User: A tyrosine sits among hydrophobic residues on the strands of my target, a DUF3168 domain-containing protein. How does this nanobody meet that surface?

Target: MFELLLDIKNALLAAGAKSVELGIEEGISADDTPFIRIVPSMNEAGEFNREDLEFEVYIGTDIKDTLQETYQEHMDFVASIKNSLHLKQIGTGICYFQRAVFDKDVVKNFKVAMMSFALKDIS

Starting nanobody: EVQLVESGGGVVQPGRSLRLSCAASGFLLILNNMHWVRQAPGKGLEWIGNIRPFRDANYNPSLKSLVTISRDDSTNTLYLQMNSLRAEDTAIYYCARDKNPSRRNGPNLSYFDYWGKGTLVTVSS

Expert: All structures and outcomes here are computed, not measured. Numbering is sequential along each chain, with no antibody scheme.

The tyrosine is target Tyr58, and the binder's Leu31 in CDR1 and Pro53 and Phe54 in CDR2 rest against it. Phe54 also covers a patch that includes target Val101, Val112, Ala113 and Met114, while binder Leu28 and Ile30 meet the loop carrying target Val107. Binder Arg55 and Arg97 form salt bridges with target Glu56 and Glu26, respectively, and CDR3 runs beside target Pro40 to Glu44.

User: If I30N/P101L were built, would it beat the starting design at binding the target?

Expert: Probably not; it is predicted to fall far short. Binder Ile30 lies against target Asp103, Val107 and Val112, and binder Pro101 grazes target Val39. The mutant cannot be placed reliably. Asparagine may be too polar for the valines, or losing proline may loosen CDR3. The starting sequence remains the working design.

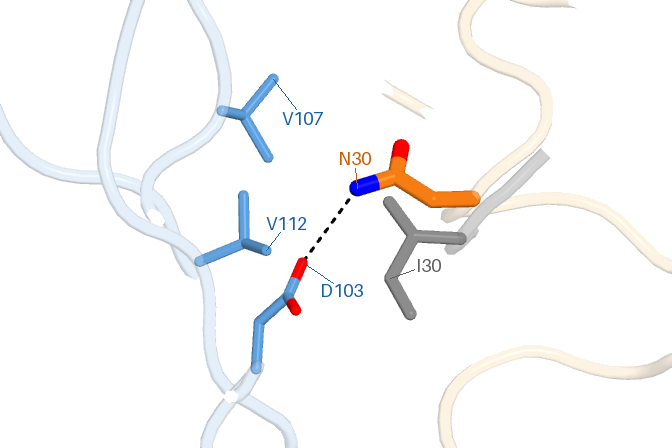
Close-up of I30N, with the old side chain in gray, the new one in orange, and target Asp103, Val107 and Val112 in blue. In every panel, a dashed line is a polar contact in that particular model; the description keeps to bonds found in a majority of the models.

User: Is L28N/N108S/Y111H a poorer binder than the working design?

Expert: Yes, it is predicted to be poorer, and it is dropped. Binder Leu28 contacts target Val107 and Phe110, binder Tyr111 hydrogen-bonds to the backbone of target Glu44, and binder Asn108 has no consistent partner. The mutant's position is uncertain. Losing leucine's hydrophobic contact is a plausible cause, though it is not isolated.

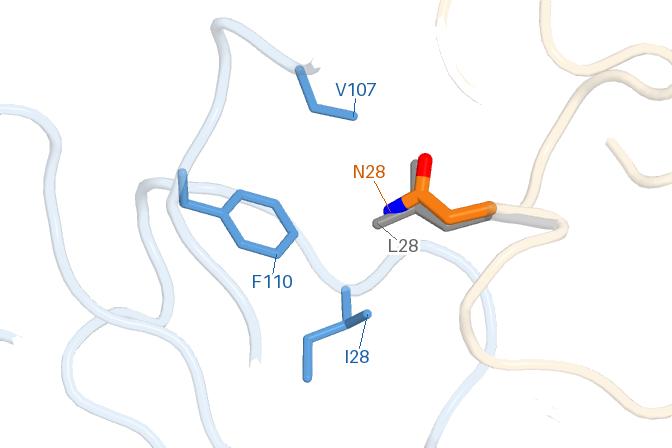
L28N beside target Ile28, Val107 and Phe110.

User: Verdict on G26Y/F27R/I30L?

Expert: Strongly detrimental in the prediction, so the working design stands. Binder Gly26 and Phe27 only brush target Glu26, and no dependable complex emerges to show whether arginine pairs with it. Replacing a flexible glycine and an aromatic ring may reshape CDR1, or leucine may fit Ile30's place badly.

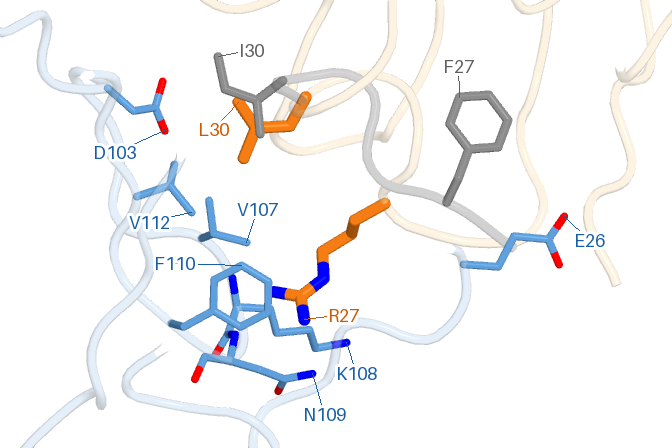
I30L and F27R, with target residues including Glu26, Asp103, Val107 and Val112.

User: Would L31F, if built, outdo the working design?

Expert: Most likely, yes; predicted binding improves. Binder Leu31 touches target Ile24 and Tyr58. Phenylalanine keeps those and also reaches target Ile28, Phe35 and Val112, suggesting that the ring fills hydrophobic space that leucine leaves open. The gain comes even though binder Ile30 loses target Val112 and binder Phe54 loses target Phe102. L31F joins the working design.

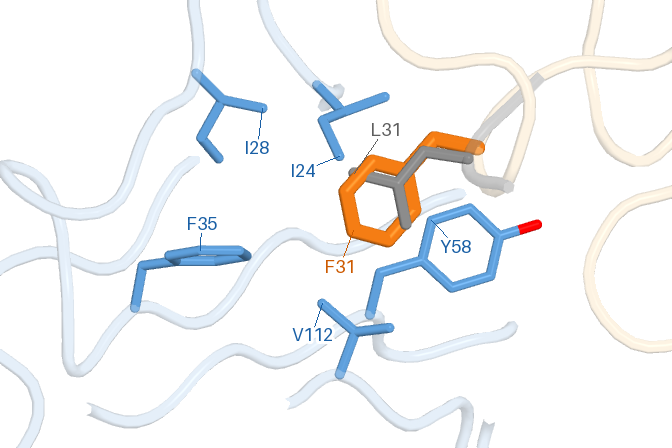
L31F among target Ile24, Ile28, Phe35, Tyr58 and Val112.

User: Does L28H/F54L/R55Y bind more poorly than this new working design?

Expert: Yes, far more poorly by prediction, and it is discarded. It alters binder Leu28 against the target's Val107 loop, Phe54 on the hydrophobic patch, and Arg55, the partner of target Glu56. With no trustworthy arrangement for the mutant, the loss cannot be traced to any one change.

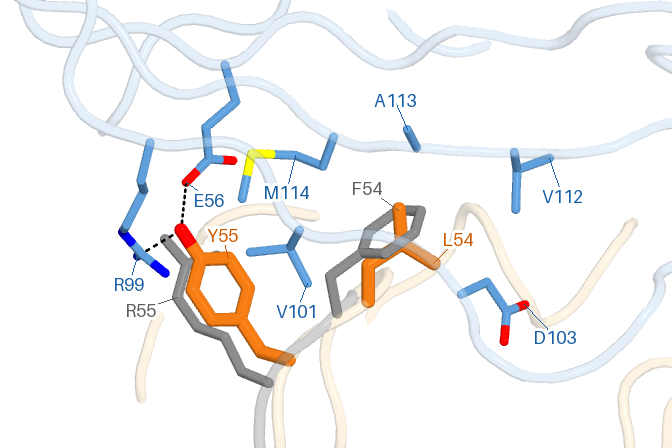
F54L and R55Y, with target residues including Glu56, Arg99, Val101 and Met114.

User: What is the verdict on F54L/Y111F?

Expert: Neutral, as modelled, so neither change is kept. Binder Leu54 holds most of the patch but loses target Val112. Binder Tyr111 rests on target Glu44 and Ala45 in the working design, whereas Phe111 only skims Glu44. Elsewhere, binder Phe31 gains target Phe110 and binder Ile30 loses target Asp103. These shifts may offset each other.

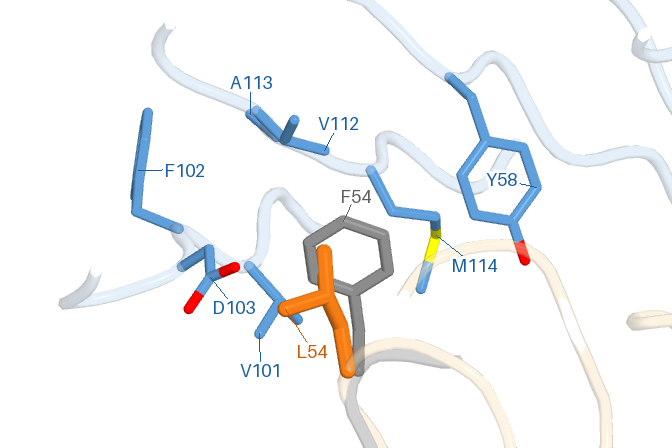
F54L with target residues including Val101, Asp103, Val112 and Met114.

User: Assuming I30V were made, would it beat the working design?

Expert: Probably not; they are predicted to be about even. The shorter valine keeps target Val107 and gives up target Asp103, which suggests that the aspartate contact matters little here. The binder retains Ile30.

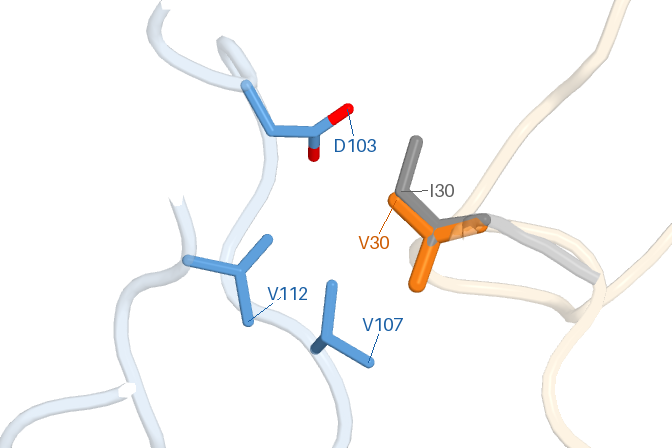
I30V beside target Asp103, Val107 and Val112.

User: Is F54Y a poorer binder than the working design?

Expert: Yes, a far poorer one in the prediction, so Phe54 stays. Its ring sits against target Val101, Asp103, Val112, Ala113 and Met114, while the tyrosine mutant finds no convincing placement. The only addition is a hydroxyl, which may crowd this mostly nonpolar patch or be buried without a good hydrogen bond.

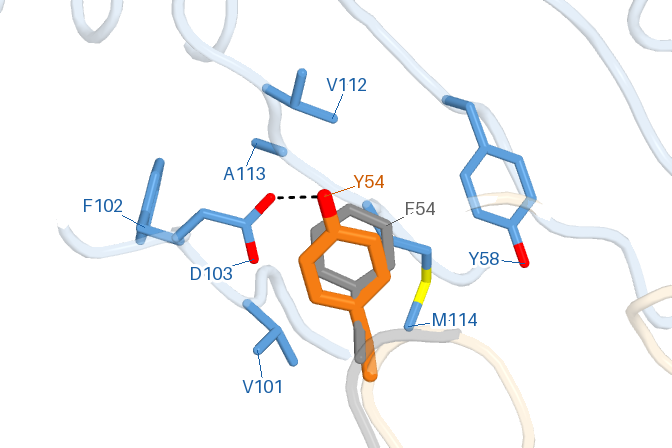
F54Y with target residues including Tyr58, Val101, Ala113 and Met114.

User: Verdict on F54I/R55G?

Expert: Predicted to be detrimental, and not kept. Binder Ile54 gains target Tyr58 but loses Asp103 and Val112, although binder Ile30 picks up that valine. Gly55 has no side chain to pair with target Glu56. Either the missing ring or the missing salt bridge could be responsible.

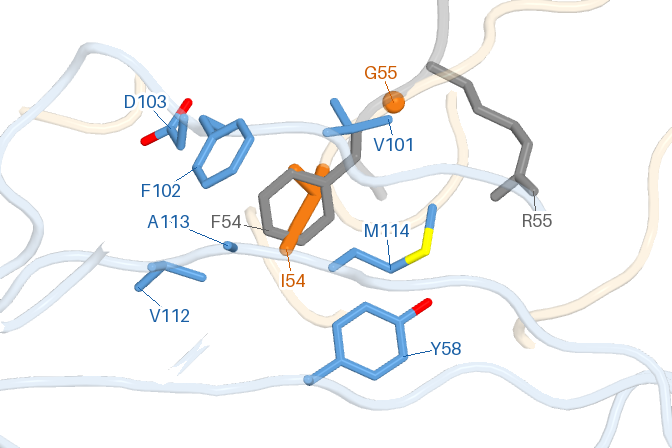
F54I and R55G, with target residues including Tyr58, Val101, Val112 and Met114.

User: If I30K/F54W/R104Y were built, would it bind better than the working design?

Expert: Probably not; it is expected to fall far short and is set aside. No reliable complex is found. Lysine at binder position 30 could complement target Asp103, but it also brings charge beside target Val107, and tryptophan may be too bulky for Phe54's patch. Binder Arg104 only grazes target Met42 beforehand, though its replacement could also matter.

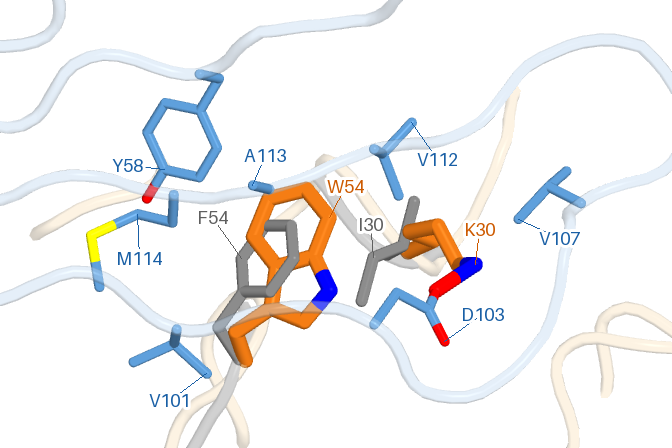
F54W and I30K, with target residues including Val101, Asp103, Val107 and Met114.

User: Is F54W/R55K/Y111F weaker than the working design?

Expert: Yes, its computed binding is weaker, so nothing carries forward. Binder Lys55 preserves the salt bridge to target Glu56, and binder Phe111 lies on target Ala45 and Gly46. However, binder Trp54 loses target Asp103 and Ala113, and binder Leu28 leaves target Val107. The larger ring may seat poorly, but this mutant does not isolate it.

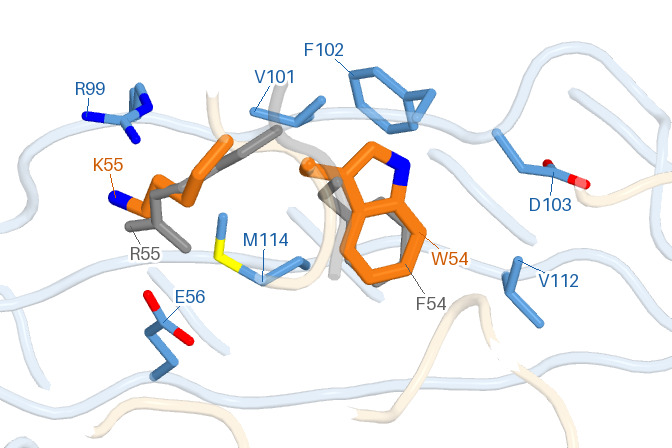
F54W and R55K, with target residues including Glu56, Arg99, Val101 and Met114.

User: And the verdict on G26T/D56E/N100F?

Expert: Beneficial in the prediction, and all three changes enter the working design. Their own contacts explain little: as before, binder position 26 brushes target Glu26, binder position 56 has no stable partner, and binder position 100 rests on target Met42. Binder Ser102, however, gains hydrogen bonds to target Ser41 and Glu56, plus a backbone-to-backbone bond with Met42. Phenylalanine may suit the nonpolar methionine better and help settle CDR3, though the credit cannot be separated.

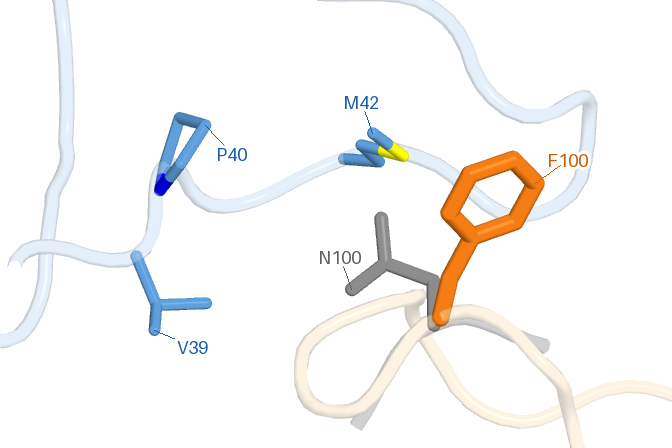
N100F beside target Val39, Pro40 and Met42.

User: Would R55Y beat the updated working design?

Expert: Probably not; it is predicted to fall short, so Arg55 stays. Tyrosine hydrogen-bonds to target Glu56, lies against target Arg99 and Met114, and removes a positive charge near Arg99. But the salt bridge disappears, as does the bond from binder Ser102 to target Ser41. Pairing charges with Glu56 seems to be worth the nearby repulsion.

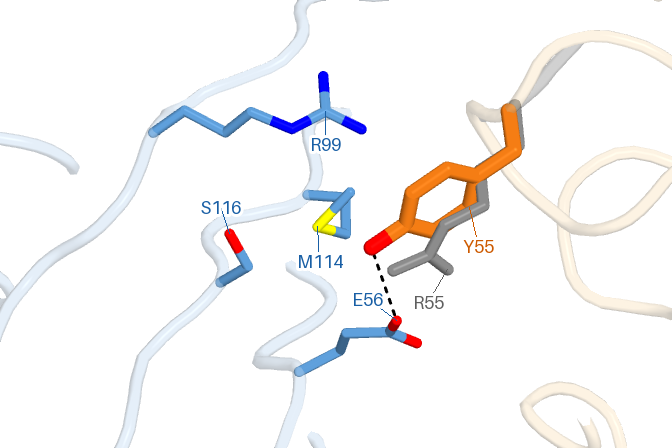
R55Y with target Glu56, Arg99, Met114 and Ser116.

User: Does F54L alone make a poorer binder than the working design?

Expert: Yes, a far poorer one as modelled, and it is rejected. Leucine gains target Asp103 but loses Tyr58 and Val112. Despite some new packing elsewhere, binder Leu28, Ser102 and Tyr114 lose their links to target Phe110, Ser41 and Glu26, respectively, the latter two being hydrogen bonds. F54L is neutral alongside Y111F in the earlier background, so its cost apparently depends on the rest of the binder.

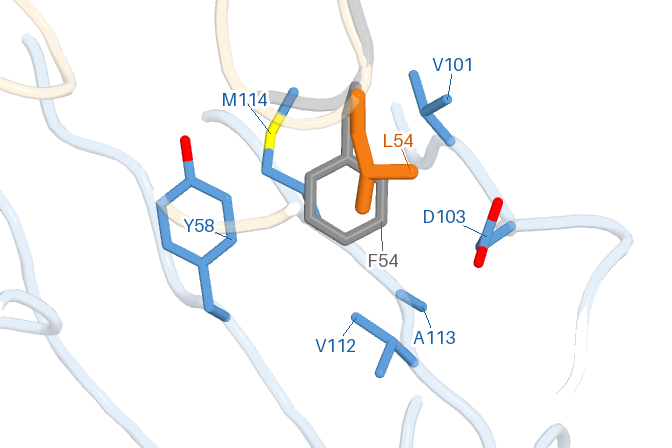
F54L with target residues including Tyr58, Asp103, Val112 and Met114.

User: Verdict on R104K/Y111F?

Expert: Predicted to be beneficial, and both changes are kept. Like the arginine, binder Lys104 bonds backbone to backbone with target Met42 and rests on Asn43. Binder Phe111 trades tyrosine's hydrogen bond to the backbone of target Ala45 for packing against Ala45 and Gly46. Those small residues may let a plain ring lie close, but Y111F also appears in a neutral and a poorer mutant, and neither change is tested alone.

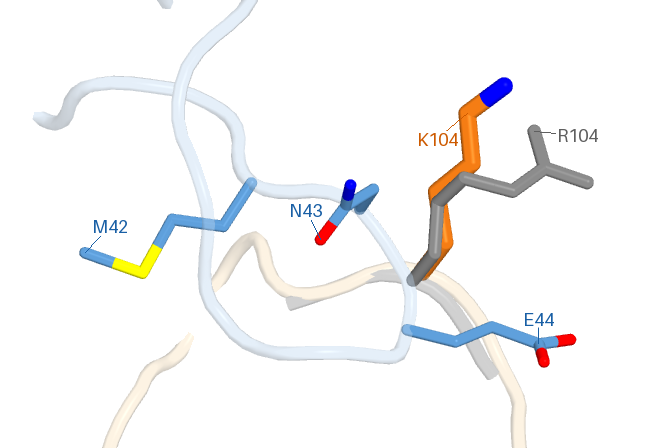
R104K beside target Met42, Asn43 and Glu44.

User: Which design is best overall?

Expert: The one carrying G26T/L31F/D56E/N100F/R104K/Y111F. It is predicted to bind far better than the start, with a confidently modelled interface.

Final nanobody: EVQLVESGGGVVQPGRSLRLSCAASTFLLIFNNMHWVRQAPGKGLEWIGNIRPFREANYNPSLKSLVTISRDDSTNTLYLQMNSLRAEDTAIYYCARDKFPSRKNGPNLSFFDYWGKGTLVTVSS

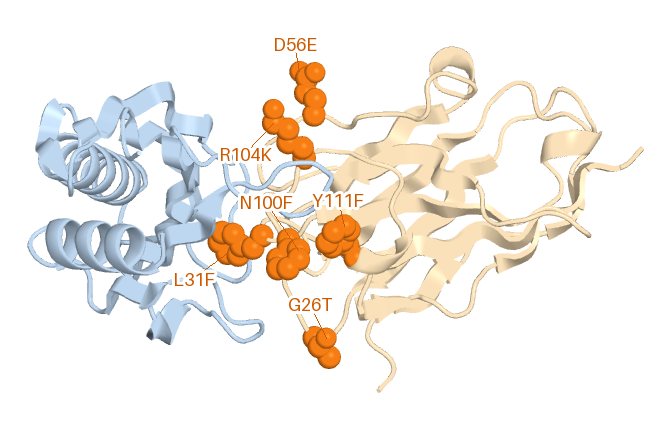
The whole final complex, with the target in pale blue, the binder in pale orange, and side chains that differ from the start as orange spheres.

User: What does this target want from a binder?

Expert: The predictions favor phenylalanines on its hydrophobic strands. Binder Phe31, the only gain traced to a single change, reaches target Ile24, Ile28, Phe35, Tyr58 and Val112, while binder Phe54 covers the patch around target Val101 and Met114. Beside target Val107, they favor keeping binder Leu28 and a beta-branched hydrophobic residue, isoleucine or valine, at position 30.

Around that core, they favor a positive side chain at binder position 55 for target Glu56. In CDR3, the best design hydrogen-bonds to the backbone of target Met42 through Ser102 and Lys104, with Phe100 and Phe111 packing nearby, although that support comes from combined changes.

They argue against adding a hydroxyl at binder position 54 or removing the charge at 55, and no mutant with a larger or aliphatic residue at 54 improves. Polar replacements at binder positions 28 and 30 also look unfavorable, with less certainty because they always come with other changes.